# Side-chain chemistry at a minibinder interface with SRP19

The target was the signal recognition particle 19 kDa protein (SRP19) from an unclassified Candidatus Bathyarchaeota archaeon. Its site combined a hydrophobic patch on the β-strands with neighbouring loops and helical segments rich in aromatic, proline and basic residues.

Target sequence: MKRINGLVIWPAYIDSNKSRSQGRRIPRKLAVKAPKLDEIAKAAKELGFTPKIYPEKAYPRAPYEKSGVVIVTGKIKKTDFIKKLAAKILEARQARERFK

The starting design was a helical minibinder of 78 residues: GGGEEEYEEYISKQVEKLYNLAEELSNLLIGPPDEEEAKEAREKLKEIEKFDVSILKDKGEQDAFKKYLKKLRDKLNQ

Modelled complex:
Amino acid sequence: MKRINGLVIWPAYIDSNKSRSQGRRIPRKLAVKAPKLDEIAKAAKELGFTPKIYPEKAYPRAPYEKSGVVIVTGKIKKTDFIKKLAAKILEARQARERFK
Amino acid sequence: GGGEEEYEEYISKQVEKLYNLAEELSNLLIGPPDEEEAKEAREKLKEIEKFDVSILKDKGEQDAFKKYLKKLRDKLNQ
């Protein structure tokens, strides 16, 4: 039986709608409004990592919200990684707006 | 006075510590835990249980936390 060997990424970490006491772990200006699990997983793939999605998990600071969680396998410093995830999501949202 | 501010700062730090422990416990139990993860989860649960839940000032928050913790405890005991 193998342990989970990855970074646990809760959407609150990079959510600009959350305060730091609510779980945000990057500066609000670098964060993303209401990031979705599929956006986090896609961003992780584009950064060269393998994501796994657990959509029904609740973050302890918001237990009534089933935000889900993403586990990413790979070796990377968590603080740098979650900033890169946020940037990738913003980039993808911006590209989508240009095709409208 | 000053004592009230020091007490509130102490409580705030205890609340952050409690939620950080709860997050660590939850992370261990996202998937099925192996033997070592289950041992670590039980140790985290013991640490969490040392806290007086009344440090969460809102009664609704206290109840939500107790329910959340119970779900994790039940999962660990499966």

All structures and outcomes were computed rather than measured, with each edit judged by how a predictive model scored the interface. Every trial was made from, and compared with, the best design so far, called the reference.

## Helix 1 and the surface beneath it

Trial 1, I30D, was expected to reduce affinity greatly. In the starting design, binder Ile30, at the end of helix 1, lay against target Val8, Tyr54, Val69 and Ile71, and its backbone hydrogen-bonded to target Lys57. The variant could not be placed reliably, so its contacts were unknown. Burying a carboxylate in this hydrophobic patch would probably strip it of water with little compensation.

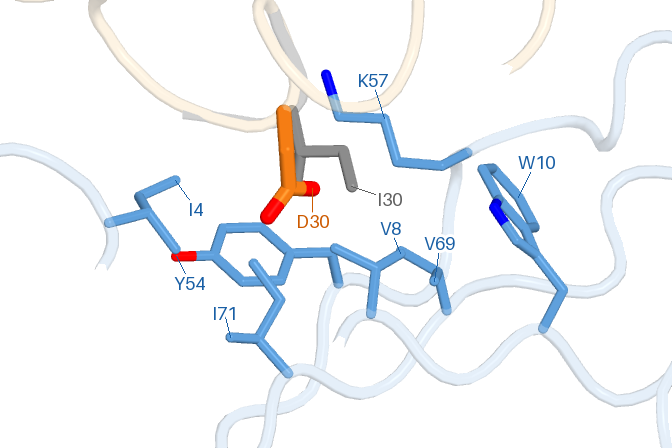
I30D laid onto the earlier pose near target Val8, Tyr54 and Ile71, with the old side chain gray, the new one orange and target residues blue. Dashes in these pictures mark polar contacts in a single prediction; the text follows the consensus of the predictions, so the two can differ.

Trial 2 combined N20V, E23R and E36F and was far inferior by the score. Binder Asn20 had hydrogen-bonded to target Arg61, while binder Glu36 had only grazed target Arg3. Binder Glu23 had rested against target Tyr13 and Tyr59, hydrogen-bonding to both, and formed a salt bridge with target Arg25. No dependable pose emerged. Reversing the charge beside Arg25 was a plausible cause, but the three edits were not separated.

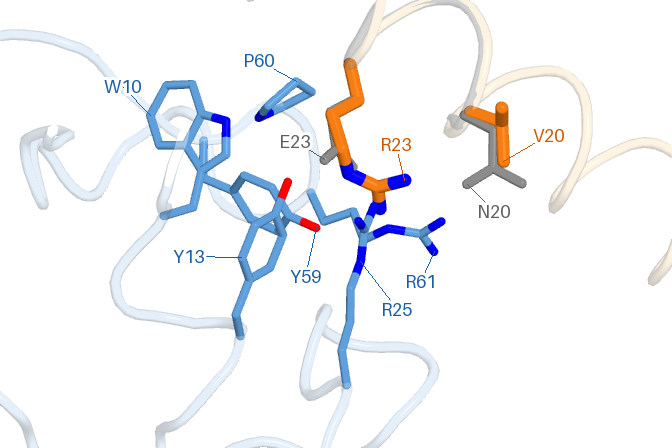
E23R and N20V laid onto the earlier pose, with target Tyr13, Arg25, Tyr59 and Arg61.

In trial 3, I30M was also expected to reduce affinity sharply. The packing of binder Ile30 on the target strands gave way to an uncertain arrangement. Methionine is hydrophobic, but longer and more flexible than β-branched isoleucine, which suggested that this patch needed a particular shape as well.

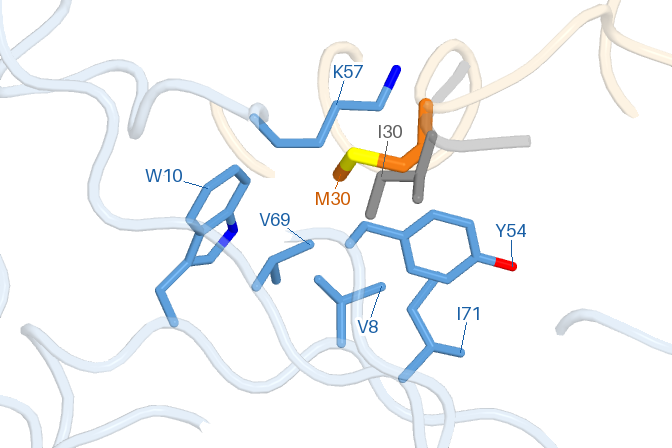
I30M beside target Val8, Tyr54, Val69 and Ile71.

A22Q, I30L and A64F, made together in trial 4, gave a design far inferior by the score. Besides Ile30 on the strand patch, the edits replaced binder Ala22, which had brushed target Pro60, and binder Ala64, which had leaned on target Tyr64. The model found no convincing complex. Leucine's different branching may have fitted poorly, or either enlarged alanine position may have crowded the target.

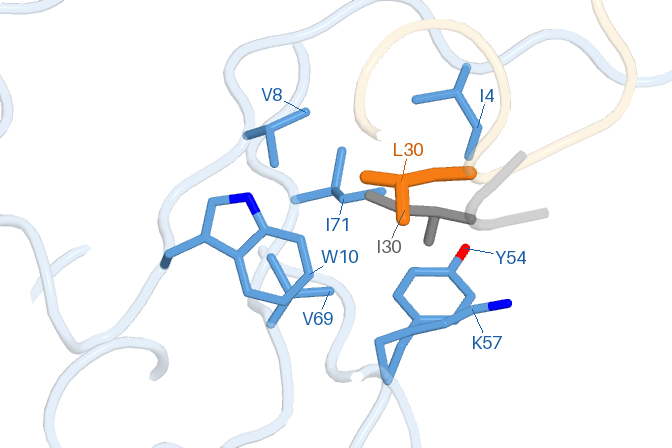
I30L among target Val8, Trp10, Tyr54 and Ile71.

Trial 5 introduced I30Y, and a large reduction in affinity was expected. With the binder's position unresolved, no replacement for the isoleucine contacts could be identified. A broad ring with a polar tip was probably too large for the space between target Val8 and Tyr54.

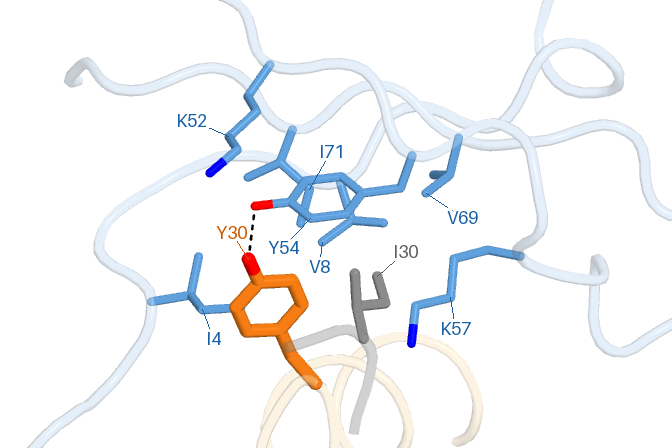
I30Y with target Val8, Lys52, Tyr54 and Ile71.

S26K, in trial 6, was far inferior by the score. Binder Ser26 had made only glancing contact with target Trp10, Ala58 and Pro60, yet the lysine variant had no trustworthy pose. Serine may have suited the position simply by being small, where a long, charged chain would hold the surfaces apart.

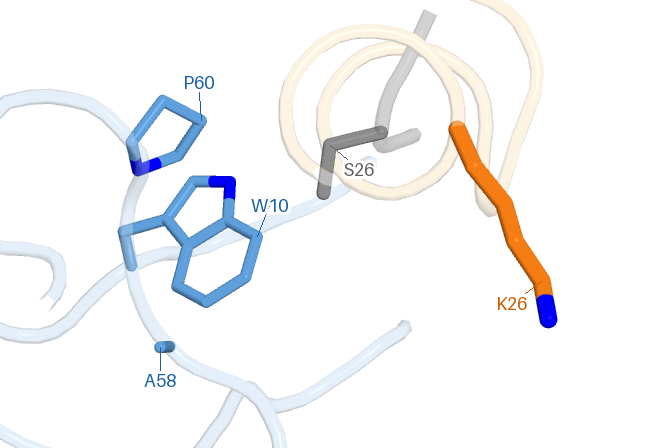
S26K facing target Trp10, Ala58 and Pro60.

## The loop and helix 2 at the target's N-terminus

Trial 7, D34S, was expected to leave affinity essentially unchanged. Binder Asp34 had lightly touched target Lys2 and Arg3, and serine similarly skimmed target Met1 and Arg3. Binder Glu37 gained a hydrogen bond to target Asn5, without evident benefit. The charge at position 34 seemed dispensable, and the starting design remained the reference.

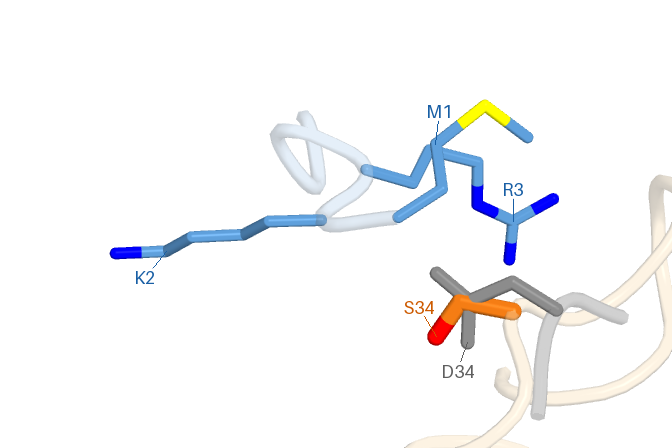
D34S near target Met1, Lys2 and Arg3.

Trial 8 joined D34E, E36S and E37N, and the result was inferior by the score. Binder positions 34 and 36 lost their faint contacts. Binder Glu37 had lain against target Arg3 and hydrogen-bonded to the backbone of target Ile4, whereas asparagine only just reached target Lys2 and Asn5. Binder Ile30 also lost its packing on target Val8. A looser edge may thus have disturbed the strand patch, though no single edit could be blamed.

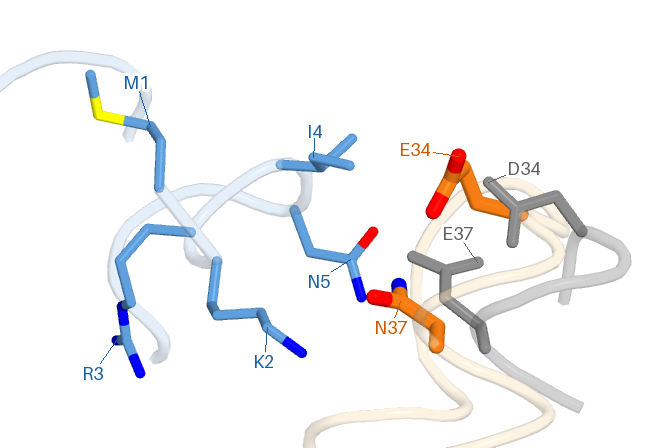
E37N and D34E alongside target residues Met1 to Asn5.

## Helices 3 and 1 around target Pro60 and Trp10

In trial 9, Y68F was expected to reduce affinity. Binder Tyr68, on helix 3, had hydrogen-bonded to the backbone of target Ala58 and nestled against Ala58, Tyr59, Pro60 and Pro63. Phenylalanine kept only the Pro60 contact, and a new backbone hydrogen bond from binder Gly60 to target Tyr64 did not make up the difference. The hydroxyl apparently held the ring where it could pack broadly.

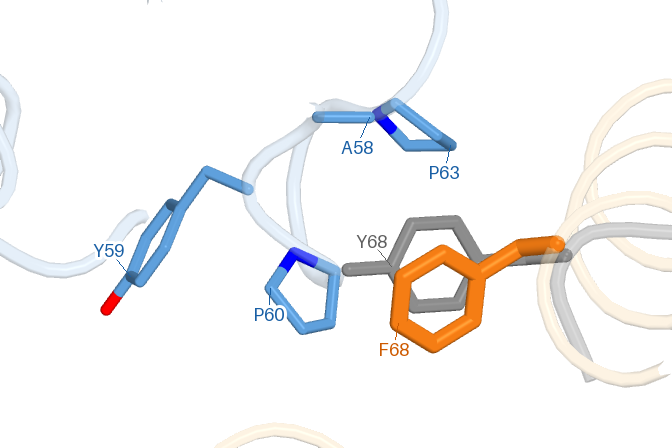
Y68F against target Ala58, Tyr59, Pro60 and Pro63.

Trial 10, N27L, proved far inferior by the score. Binder Asn27 had sat against target Val8 while hydrogen-bonding to target Trp10, and the variant could not be docked with confidence. Leucine is similar in size but cannot make that bond, so the lost polar partnership was a likely explanation.

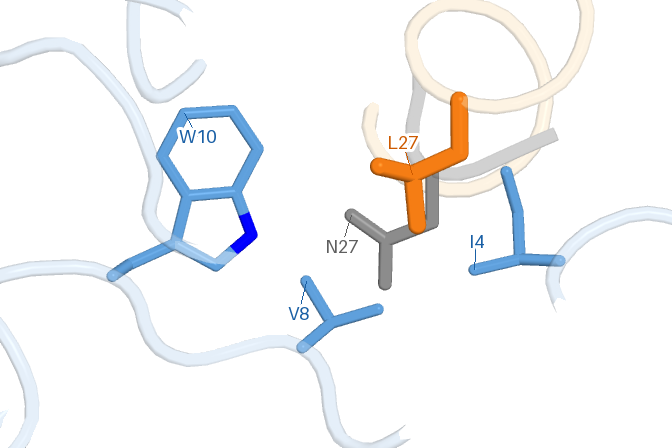
N27L next to target Ile4, Val8 and Trp10.

With S26W in trial 11, affinity was expected to fall steeply. Serine's light contacts with target Trp10, Ala58 and Pro60 again gave way to an undetermined pose. Lysine and tryptophan differ chemically but are both large, strengthening the inference that binder position 26 had little room.

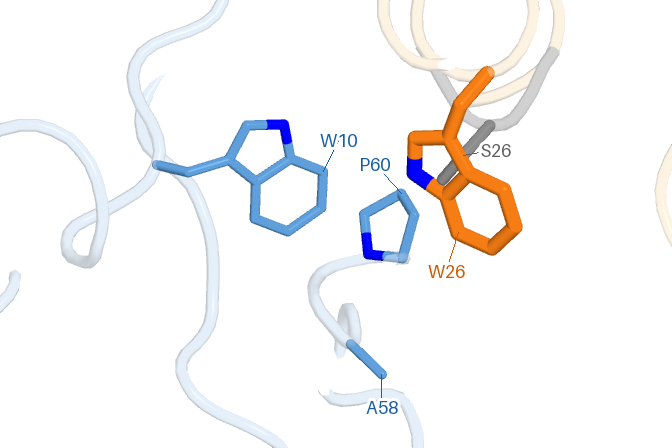
S26W with target Trp10, Ala58 and Pro60.

## Along helix 1 and into the loop

Trial 12, I30W, was far inferior by the score. No reliable complex replaced the one in which isoleucine covered the strand patch, probably because the indole was too bulky. Acidic, flexible and aromatic replacements had now all fared badly, consistent with a close fit around binder Ile30.

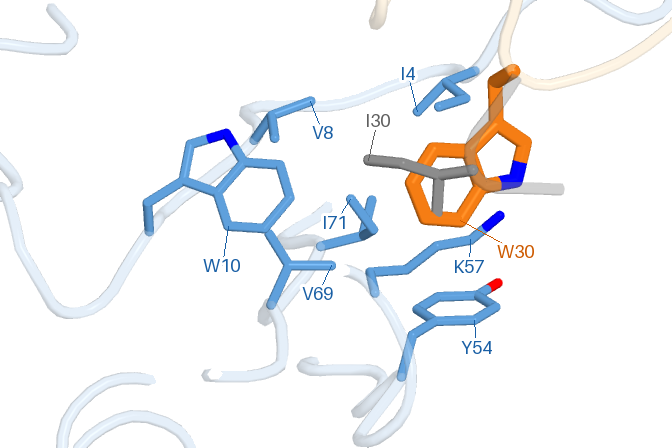
I30W amid target Val8, Tyr54, Val69 and Ile71.

The edits of trial 13, N20W, E23F and E37S, were together expected to reduce affinity greatly. They removed the binder side chains that had engaged target Arg61, the Tyr13, Arg25 and Tyr59 cluster, and Arg3 and Ile4, respectively. The resulting pose was too uncertain to read. Lost polar bonds and added bulk could both have contributed. As in trial 2, binder Asn20 and Glu23 changed together, leaving their individual importance open.

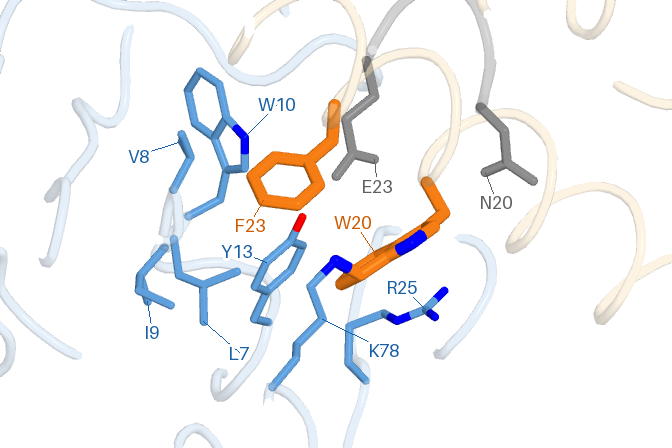
E23F and N20W with target Trp10, Tyr13, Arg25 and Lys78.

Trial 14, G31E, was expected to enhance affinity. Binder Gly31, in the loop just beyond Ile30, had made no lasting target contact. Glutamate formed a salt bridge with target Lys52, hydrogen-bonded to target Tyr54, and lay against Tyr54 and Ile71. Its methylene groups probably extended the hydrophobic contact while its carboxylate met polar partners at the rim. Although binder Lys71 also came near the like charge of target Lys66, this design became the reference, and G31E was carried forward.

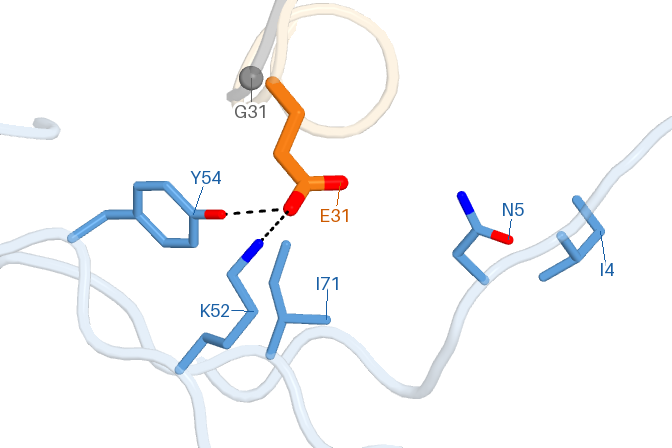
G31E beside target Lys52, Tyr54 and Ile71.

D34Y, in trial 15, was inferior by the score to the new reference. Binder Asp34 had grazed target Arg3, and tyrosine found no steady partner. Since serine had been tolerated here earlier, loss of charge was an unlikely cause, and the contacts did not explain the result.

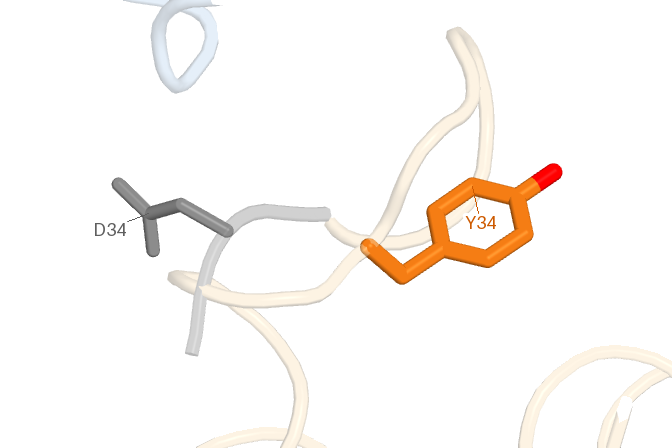
D34Y with the old binder laid onto the new pose and no target residue close enough to draw.

## The N-terminal half of helix 1 and its approach to target Arg61

In trial 16, Y19N was expected to reduce affinity greatly. Binder Tyr19 had rested on target Pro60 and Arg61. Asparagine still touched Arg61 and added hydrogen bonds to it and to the backbone of target Ser21. Binder Ser26 now packed against target Pro60, and binder Glu61 formed a salt bridge with target Arg61. However, binder Glu16 and Asn20 lost their bonds to that arginine, and binder Tyr68 lost its bond to target Ala58. The ring apparently supported a wider arrangement that the new contacts could not replace.

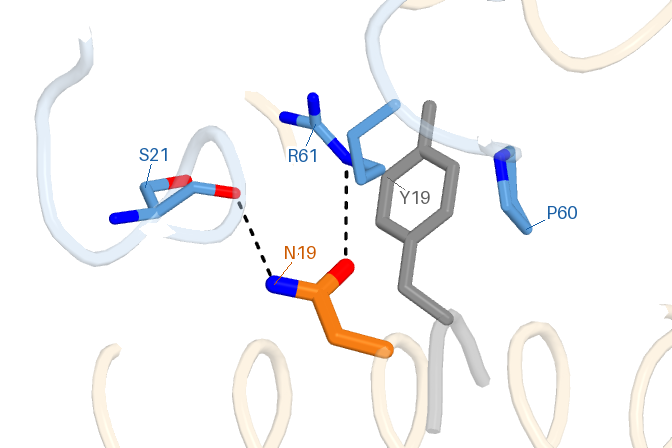
Y19N near target Ser21, Pro60 and Arg61.

Trial 17 combined E8Y, E16D and L25A and was superior by the score. The shorter Asp16 preserved the binder's salt bridge with target Arg61, while binder positions 8 and 25 had no persistent target contact before or after. Binder Lys71 was no longer close to target Lys66. Reduced repulsion or a change within the helix may have helped, but no edit was isolated, and all three were kept.

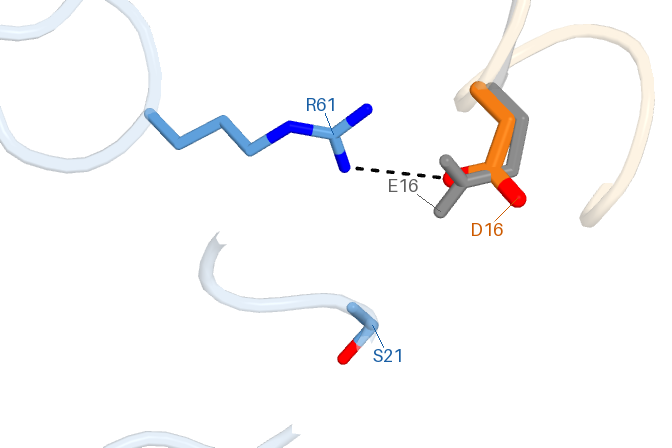
E16D with target Ser21 and Arg61.

## The interface as a whole

The design from trial 17 was the overall best. It carried E8Y, E16D, L25A and G31E, was far superior to the start by the score, and had a confidently predicted interface.

Final sequence: GGGEEEYYEYISKQVDKLYNLAEEASNLLIEPPDEEEAKEAREKLKEIEKFDVSILKDKGEQDAFKKYLKKLRDKLNQ

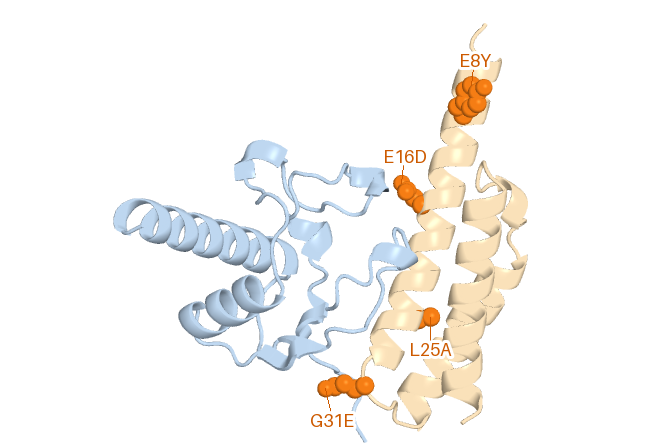
The final complex, with the target pale blue, the binder pale orange and side chains that differ from the start as orange spheres.

On the target's strands, the predictions favored a compact, branched isoleucine at binder position 30, followed by a glutamate at 31 reaching target Lys52 and Tyr54. Around target Pro60 they favored binder tyrosines at 19 and 68, the latter with its hydroxyl bonded to the target backbone. Near target Trp10, they preferred a hydrogen-bonding asparagine at binder position 27 and a small residue at 26. The best design also kept Glu23 facing target Tyr13, Arg25 and Tyr59, and Asn20 and an acid at 16 facing target Arg61, although none of these was tested alone.

The predictions argued against bulk at binder position 26, charge or altered shape at 30, removal of the ring at 19, and nonpolar replacements for the hydrogen-bonding side chains at 27 and 68.